Reading mutations in a nanobody against a bacterial head-tail adaptor protein

Target, the head-tail adaptor protein: MAEPFIDPALFAEFNNVQIQIVRDGQGTDNGRGVKKPGAPVVVLELQGAQEWELSESDTQGLTGEEIRLMKKVRMNAYYPELTEKMTAIVDGVEHNIVLAGHDGSKSCSLLTLRRVKG

Starting nanobody: QVQLVESGGGLVQPGGSLRLSCAASGFTSRFGNFGWFRQDPGKEREFVAALSGLYGSTAYADSVKGRFTISRDNAKNTLYLQMNNPKPEDTAVYYCARSETVYLGKNPGDYEYWGQGTQVTVSS

The site spans target strands bearing Gln20, Val22, Asp24, Thr87, Ile89 and Glu94, the Asp91–Gly92 loop, and a tail ending at Gly118. The nanobody meets it mainly through its binding loops, CDR1, CDR2 and CDR3. Numbering is sequential along each chain, not by an antibody scheme.

All structures here are models, and all outcomes are computed rather than measured. Each trial mutates the nanobody that is best so far, called the reference.

Trial 1. Does mutating glycine 53 to leucine and threonine 101 to asparagine damage binding? Prediction: it doesn't; binding improves. In CDR2, Leu53 brushes target Pro40, which glycine did not reach. In CDR3, Asn101 rests against target Gly92, which threonine only grazed. Binder Tyr103 gains a hydrogen bond to target Gln20 but loses one to the Gly92 backbone. A closer fit may explain the gain, though neither mutation can be credited alone. Both carry forward.

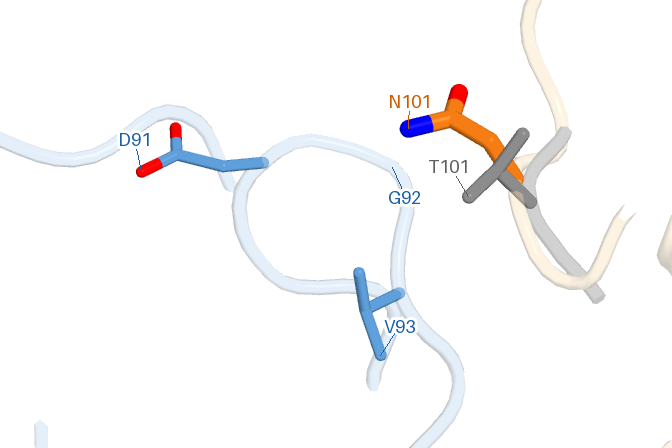
Threonine 101 to asparagine beside target Asp91, Gly92 and Val93, with the old side chain gray, the new one orange and target residues blue. Throughout, dashed lines are the polar contacts of just the one model drawn; the text counts only contacts that most of the models share.

Trial 2. Do leucine 54 to proline and tyrosine 113 to histidine leave affinity intact? Prediction: no, affinity drops. Leu54 in CDR2 covers target Val22, Pro40 and Val42, whereas proline keeps only Pro40. His113 in CDR3 loses tyrosine's faint contact with target Gly118. Binder Arg30 gains a salt bridge to target Glu94, but this apparently cannot offset the lost nonpolar cover. The reference stays.

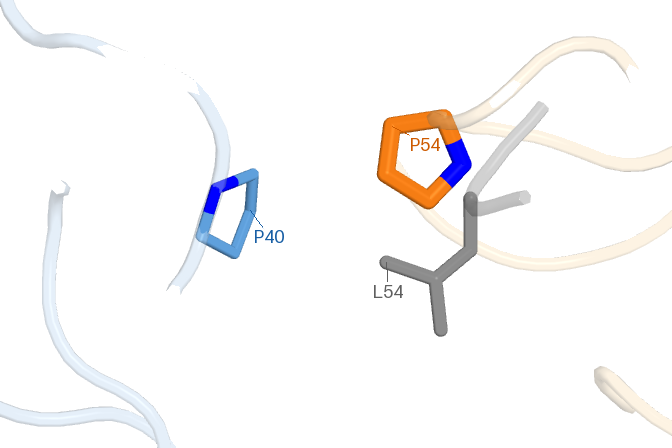
Leucine 54 to proline near target Pro40, with the old binder laid onto the new pose.

Trial 3. What are phenylalanine 31 to tyrosine and asparagine 101 to proline likely to do to binding? Prediction: likely nothing. Tyr31 in CDR1 keeps phenylalanine's seat on target Val22, Pro40, Thr87, Ile89 and Glu94, and its hydroxyl adds no hydrogen bond. Pro101 loosens the contact with target Gly92, while binder Tyr103 regains its bond to that backbone. Such shifts may cancel. Neither mutation is kept.

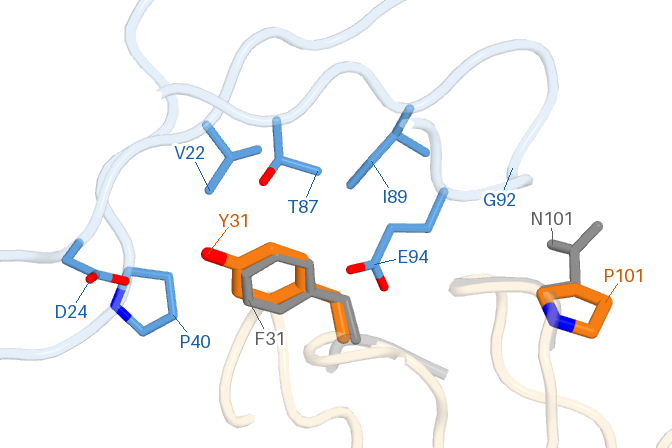
Phenylalanine 31 to tyrosine and asparagine 101 to proline, with target Val22, Pro40, Ile89 and Gly92.

Trial 4. True or false: a variant with threonine 28 to valine, serine 29 to tyrosine and asparagine 101 to alanine would outperform the reference? Prediction: false, it would underperform badly. The model cannot place it reliably. In the reference, the CDR1 hydroxyls of Thr28 and Ser29 hydrogen-bond to the backbone of the target's tail. Valine has no hydroxyl, tyrosine is much bulkier, and alanine offers target Gly92 less surface. Any of these could contribute, and all are discarded.

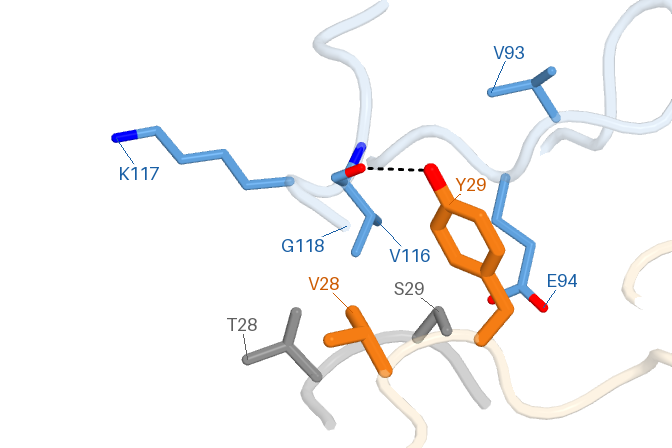
Threonine 28 to valine and serine 29 to tyrosine near target Val116, Lys117 and Gly118.

Trial 5. Suppose someone mutates arginine 30 to asparagine and tyrosine 113 to histidine. Is that an upgrade? Prediction: no, a steep downgrade. No dependable complex emerges. Arg30 in CDR1 forms a salt bridge with target Asp24, which short, neutral asparagine cannot reproduce. Since His113 still allowed a defined pose in trial 2, the lost arginine is the likelier cause. The reference stands.

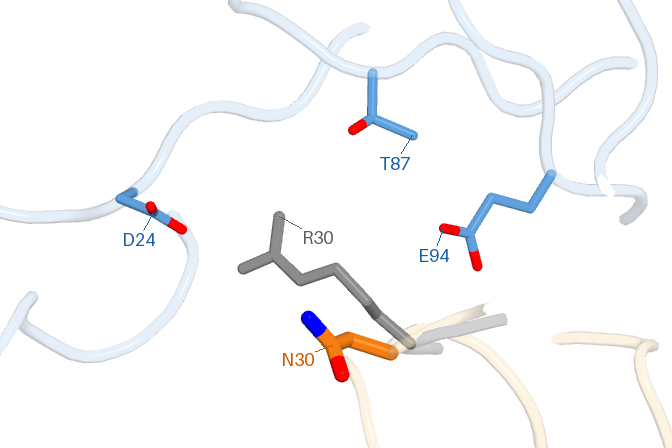
Arginine 30 to asparagine near target Asp24, Thr87 and Glu94, with the variant laid onto the earlier design's pose.

Trial 6. Can you tell whether serine 52 to asparagine, tyrosine 103 to asparagine and asparagine 107 to glycine improve affinity? Prediction: yes, affinity improves. Positions 52 in CDR2 and 107 in CDR3 have no stable target contact before or after. Asn103 gives up tyrosine's hydrogen bonds to target Gln18 and Gln20 and only skims Asp91 and Gly92. However, binder Tyr55 now bonds to Gln20, and binder Leu54 reaches target Ile89. The smaller residue may let CDR2 settle closer, but no mutation is isolated. All three join the reference.

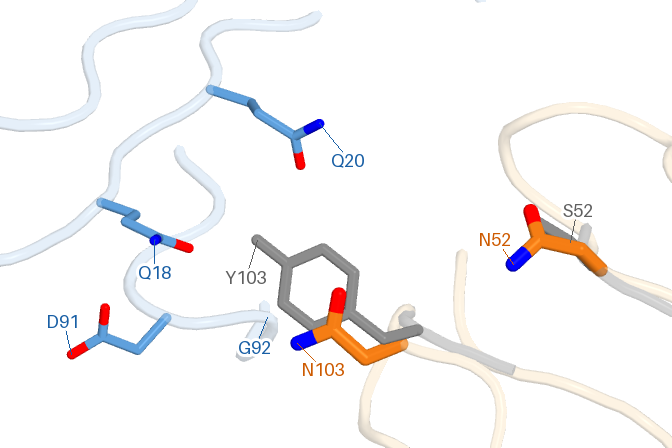
Tyrosine 103 to asparagine and serine 52 to asparagine, with target Gln18, Gln20, Asp91 and Gly92.

Trial 7. Do glutamate 100 to aspartate, asparagine 101 to glycine and valine 102 to isoleucine harm binding? Prediction: they do; binding suffers severely. The variant's position on the target becomes uncertain. In the reference, Glu100 pairs with target Arg115, Asn101 bonds to the Asp91 backbone, and Val102 lies against Ile89 and Gly92. Aspartate may be too short for the salt bridge, and glycine removes a side chain while loosening CDR3. The blame cannot be divided, and nothing is kept.

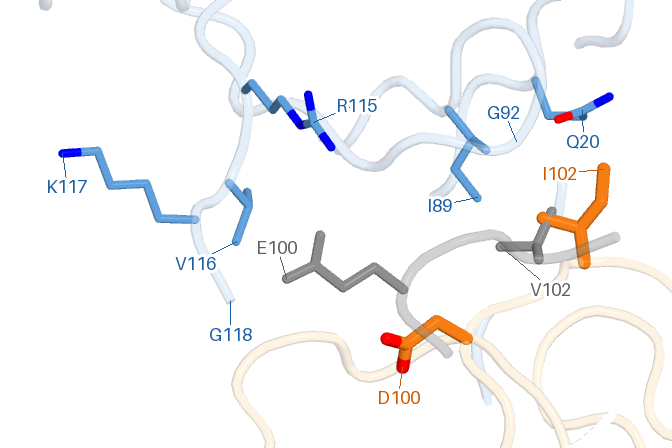
Valine 102 to isoleucine and glutamate 100 to aspartate, with target Ile89, Gly92 and Arg115.

Trial 8. Does affinity hold with phenylalanine 31 to tyrosine and valine 102 to isoleucine? Prediction: no, it falls. Both residues keep their predecessors' contacts, including the backbone hydrogen bond between binder position 102 and target Gly92. The losses lie in CDR2, where Leu54 leaves target Ile89 and Tyr55 loses target Gln20. The added bulk may nudge that loop. The reference is unchanged.

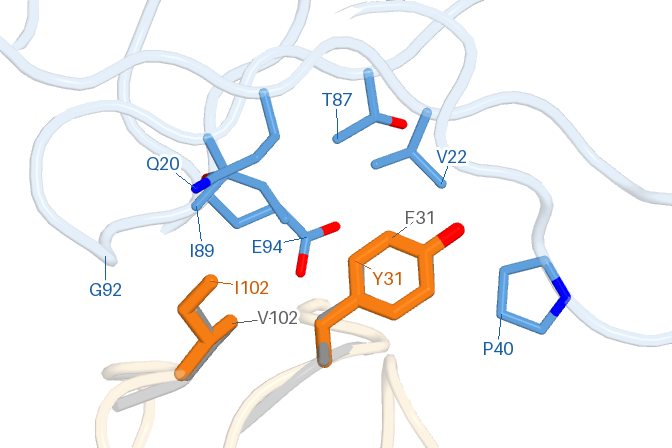
Phenylalanine 31 to tyrosine and valine 102 to isoleucine, with target Gln20, Val22, Ile89 and Gly92.

Trial 9. What is the likely effect of phenylalanine 31 to tyrosine, valine 102 to isoleucine and glutamate 112 to aspartate? Prediction: likely weaker binding. Position 112 in CDR3 makes no lasting target contact with either acid. The same CDR2 contacts disappear as in trial 8, so shortening this side chain seems to offer no rescue. The variant is set aside.

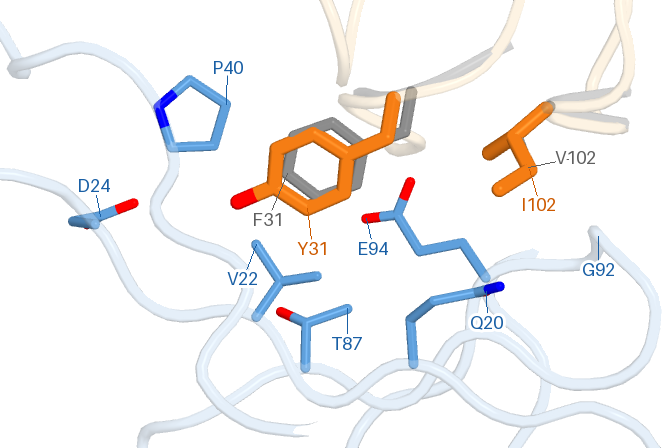
Phenylalanine 31 to tyrosine and valine 102 to isoleucine, with target Val22, Thr87, Gly92 and Glu94.

Trial 10. True or false: phenylalanine 31 to tyrosine with glycine 105 to arginine would beat the reference? Prediction: false, it would fall far behind. No trustworthy pose is found. Gly105 in CDR3 has no regular target contact, and Tyr31 stayed seated in earlier variants, so contacts do not explain this. Replacing flexible glycine might disturb the loop in this combination. Both mutations are dropped.

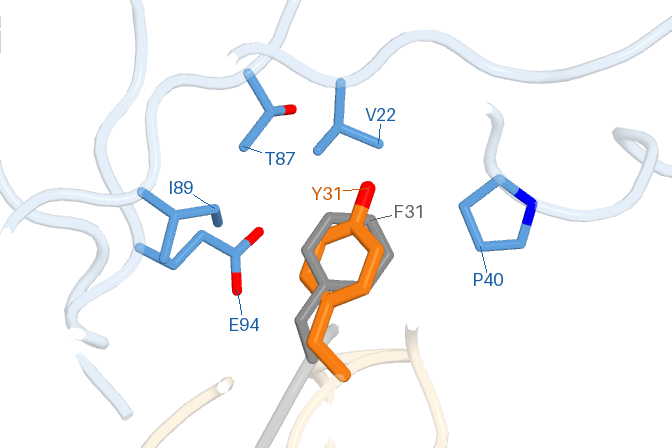
Phenylalanine 31 to tyrosine among target Val22, Pro40, Thr87, Ile89 and Glu94.

Trial 11. Suppose asparagine 33 to alanine and valine 102 to isoleucine are swapped in. Is that an upgrade? Prediction: yes, an upgrade. Position 33 in CDR1 stays clear of the target, and Ile102 keeps valine's contacts with target Ile89 and Gly92. Binder Glu100 adds a salt bridge to target Lys117, and binder Tyr55 bonds to target Glu45. Binder Thr28 trades its side-chain bonds to the tail for packing against Val116. Ala33 may act indirectly on loop shape. Ile102 is evidently acceptable in this setting, so it cannot be assumed to cause the earlier losses. Both carry forward.

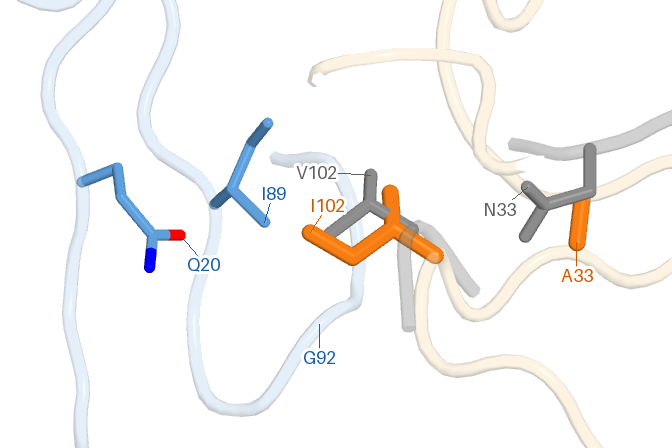
Valine 102 to isoleucine and asparagine 33 to alanine, with target Gln20, Ile89 and Gly92.

Trial 12. Would you say that serine 29 to aspartate and arginine 30 to isoleucine improve affinity? Prediction: no, affinity drops sharply. The model finds no convincing fit. Isoleucine cannot form the salt bridge to target Asp24, and aspartate cannot donate serine's hydrogen bond to target Gly118. CDR1 also turns more negative near target Asp24 and Glu94, which plausibly repel it. The reference remains.

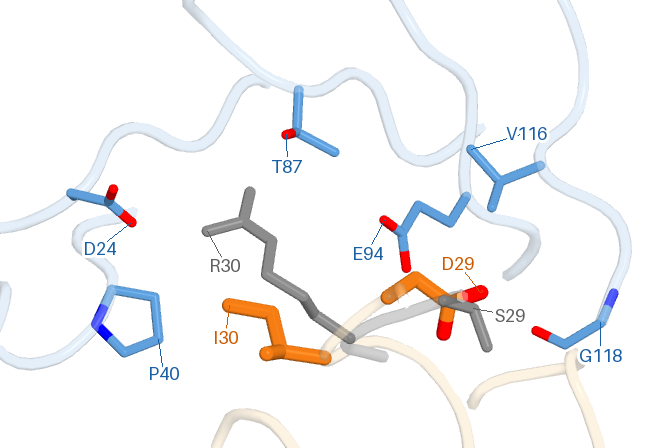
Arginine 30 to isoleucine and serine 29 to aspartate near target Asp24, Glu94 and Gly118, with the variant laid onto the earlier design's pose.

Trial 13. Do arginine 30 to asparagine and leucine 54 to phenylalanine damage binding? Prediction: they do, and heavily. The binding pose is left unresolved. Phenylalanine may crowd target Val22 and Val42, where leucine fits. However, the loss of the partner for target Asp24 is shared with trials 5 and 12, making it the stronger suspect. Neither mutation is retained.

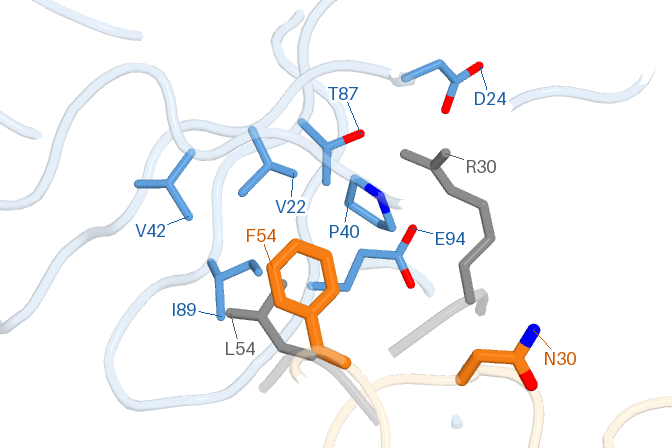
Leucine 54 to phenylalanine and arginine 30 to asparagine, with target Val22, Asp24 and Val42.

Trial 14. Is affinity intact after phenylalanine 27 to leucine, serine 29 to methionine and phenylalanine 31 to tyrosine? Prediction: no, it drops greatly. The variant has no reliable placement. In the reference, Phe27 leans on target Gly118 and Ser29 hydrogen-bonds to it. Removing both the ring and the hydroxyl may weaken CDR1's grip on the tail, though Tyr31 could also contribute. All three are rejected.

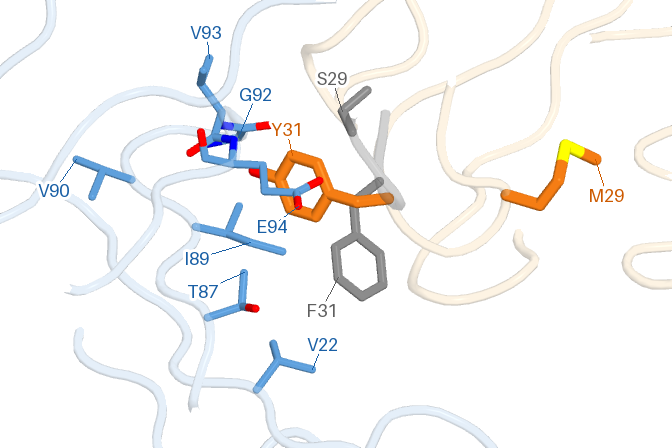
Phenylalanine 31 to tyrosine and serine 29 to methionine near target Val22, Ile89 and Glu94, with the variant laid onto the earlier design's pose.

Trial 15. What are serine 29 to arginine, tyrosine 55 to phenylalanine and glycine 105 to arginine likely to do to binding? Prediction: likely diminish it. Arg29 lies along the target's tail and bonds to the Val116 backbone, so a large residue can fit here. Phe55 exchanges the hydrogen bond to target Glu45 for packing on Gln20 and Val42, while Arg105 makes no persistent contact. Binder Glu100 loses its links to target Lys117 and Gly118, and binder Phe27 leaves Gly118. These losses probably outweigh the new packing. The reference stays.

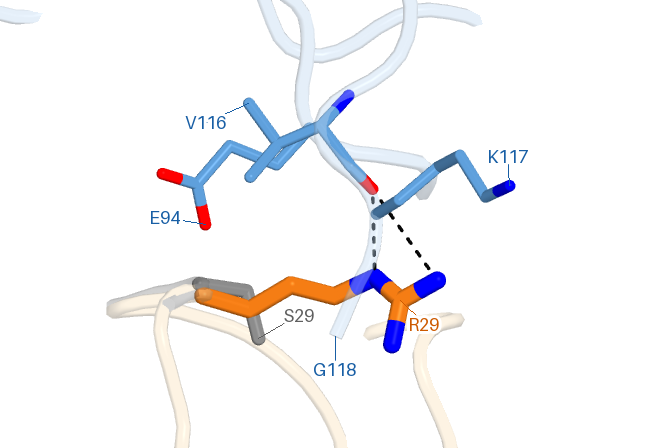
Serine 29 to arginine beside target Glu94, Val116, Lys117 and Gly118.

The best design combines the mutations of trials 1, 6 and 11. It is predicted to bind far better than the starting nanobody, and its interface is modeled with confidence.

Final nanobody: QVQLVESGGGLVQPGGSLRLSCAASGFTSRFGAFGWFRQDPGKEREFVAALNLLYGSTAYADSVKGRFTISRDNAKNTLYLQMNNPKPEDTAVYYCARSENINLGKGPGDYEYWGQGTQVTVSS

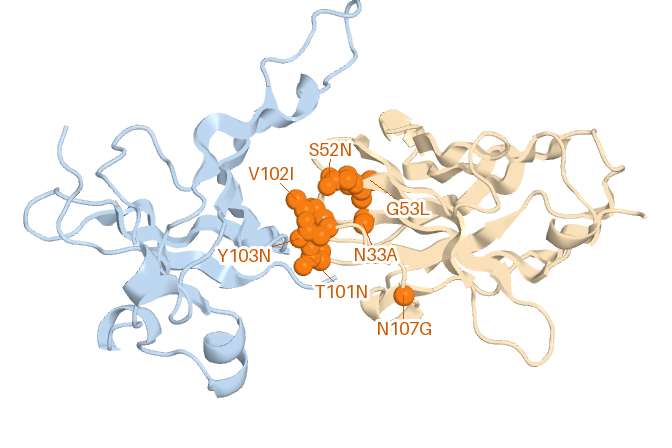
The whole final complex, with the target pale blue, the binder pale orange and side chains that differ from the start as orange spheres.

What does this target want? The predictions favor charged partners at binder positions 30 and 100: arginine for target Asp24, and glutamate for target Arg115 and Lys117. Between them, they favor nonpolar cover, with Phe31 over target Val22, Pro40 and Ile89, Leu54 on Val22 and Val42, and isoleucine or valine at 102 on Ile89 and Gly92. Binder Phe27, Thr28, Ser29 and Tyr113 hold the tail, Asn101 meets the Asp91–Gly92 loop, and the Tyr55 hydroxyl reaches Glu45. Position 103 does not appear to need a ring.

The predictions argue against removing the charge at binder position 30, shortening Glu100, or replacing Ser29 or Leu54, and tyrosine at 31 never appears in an improved design. Because every trial combines mutations, these preferences remain inferences.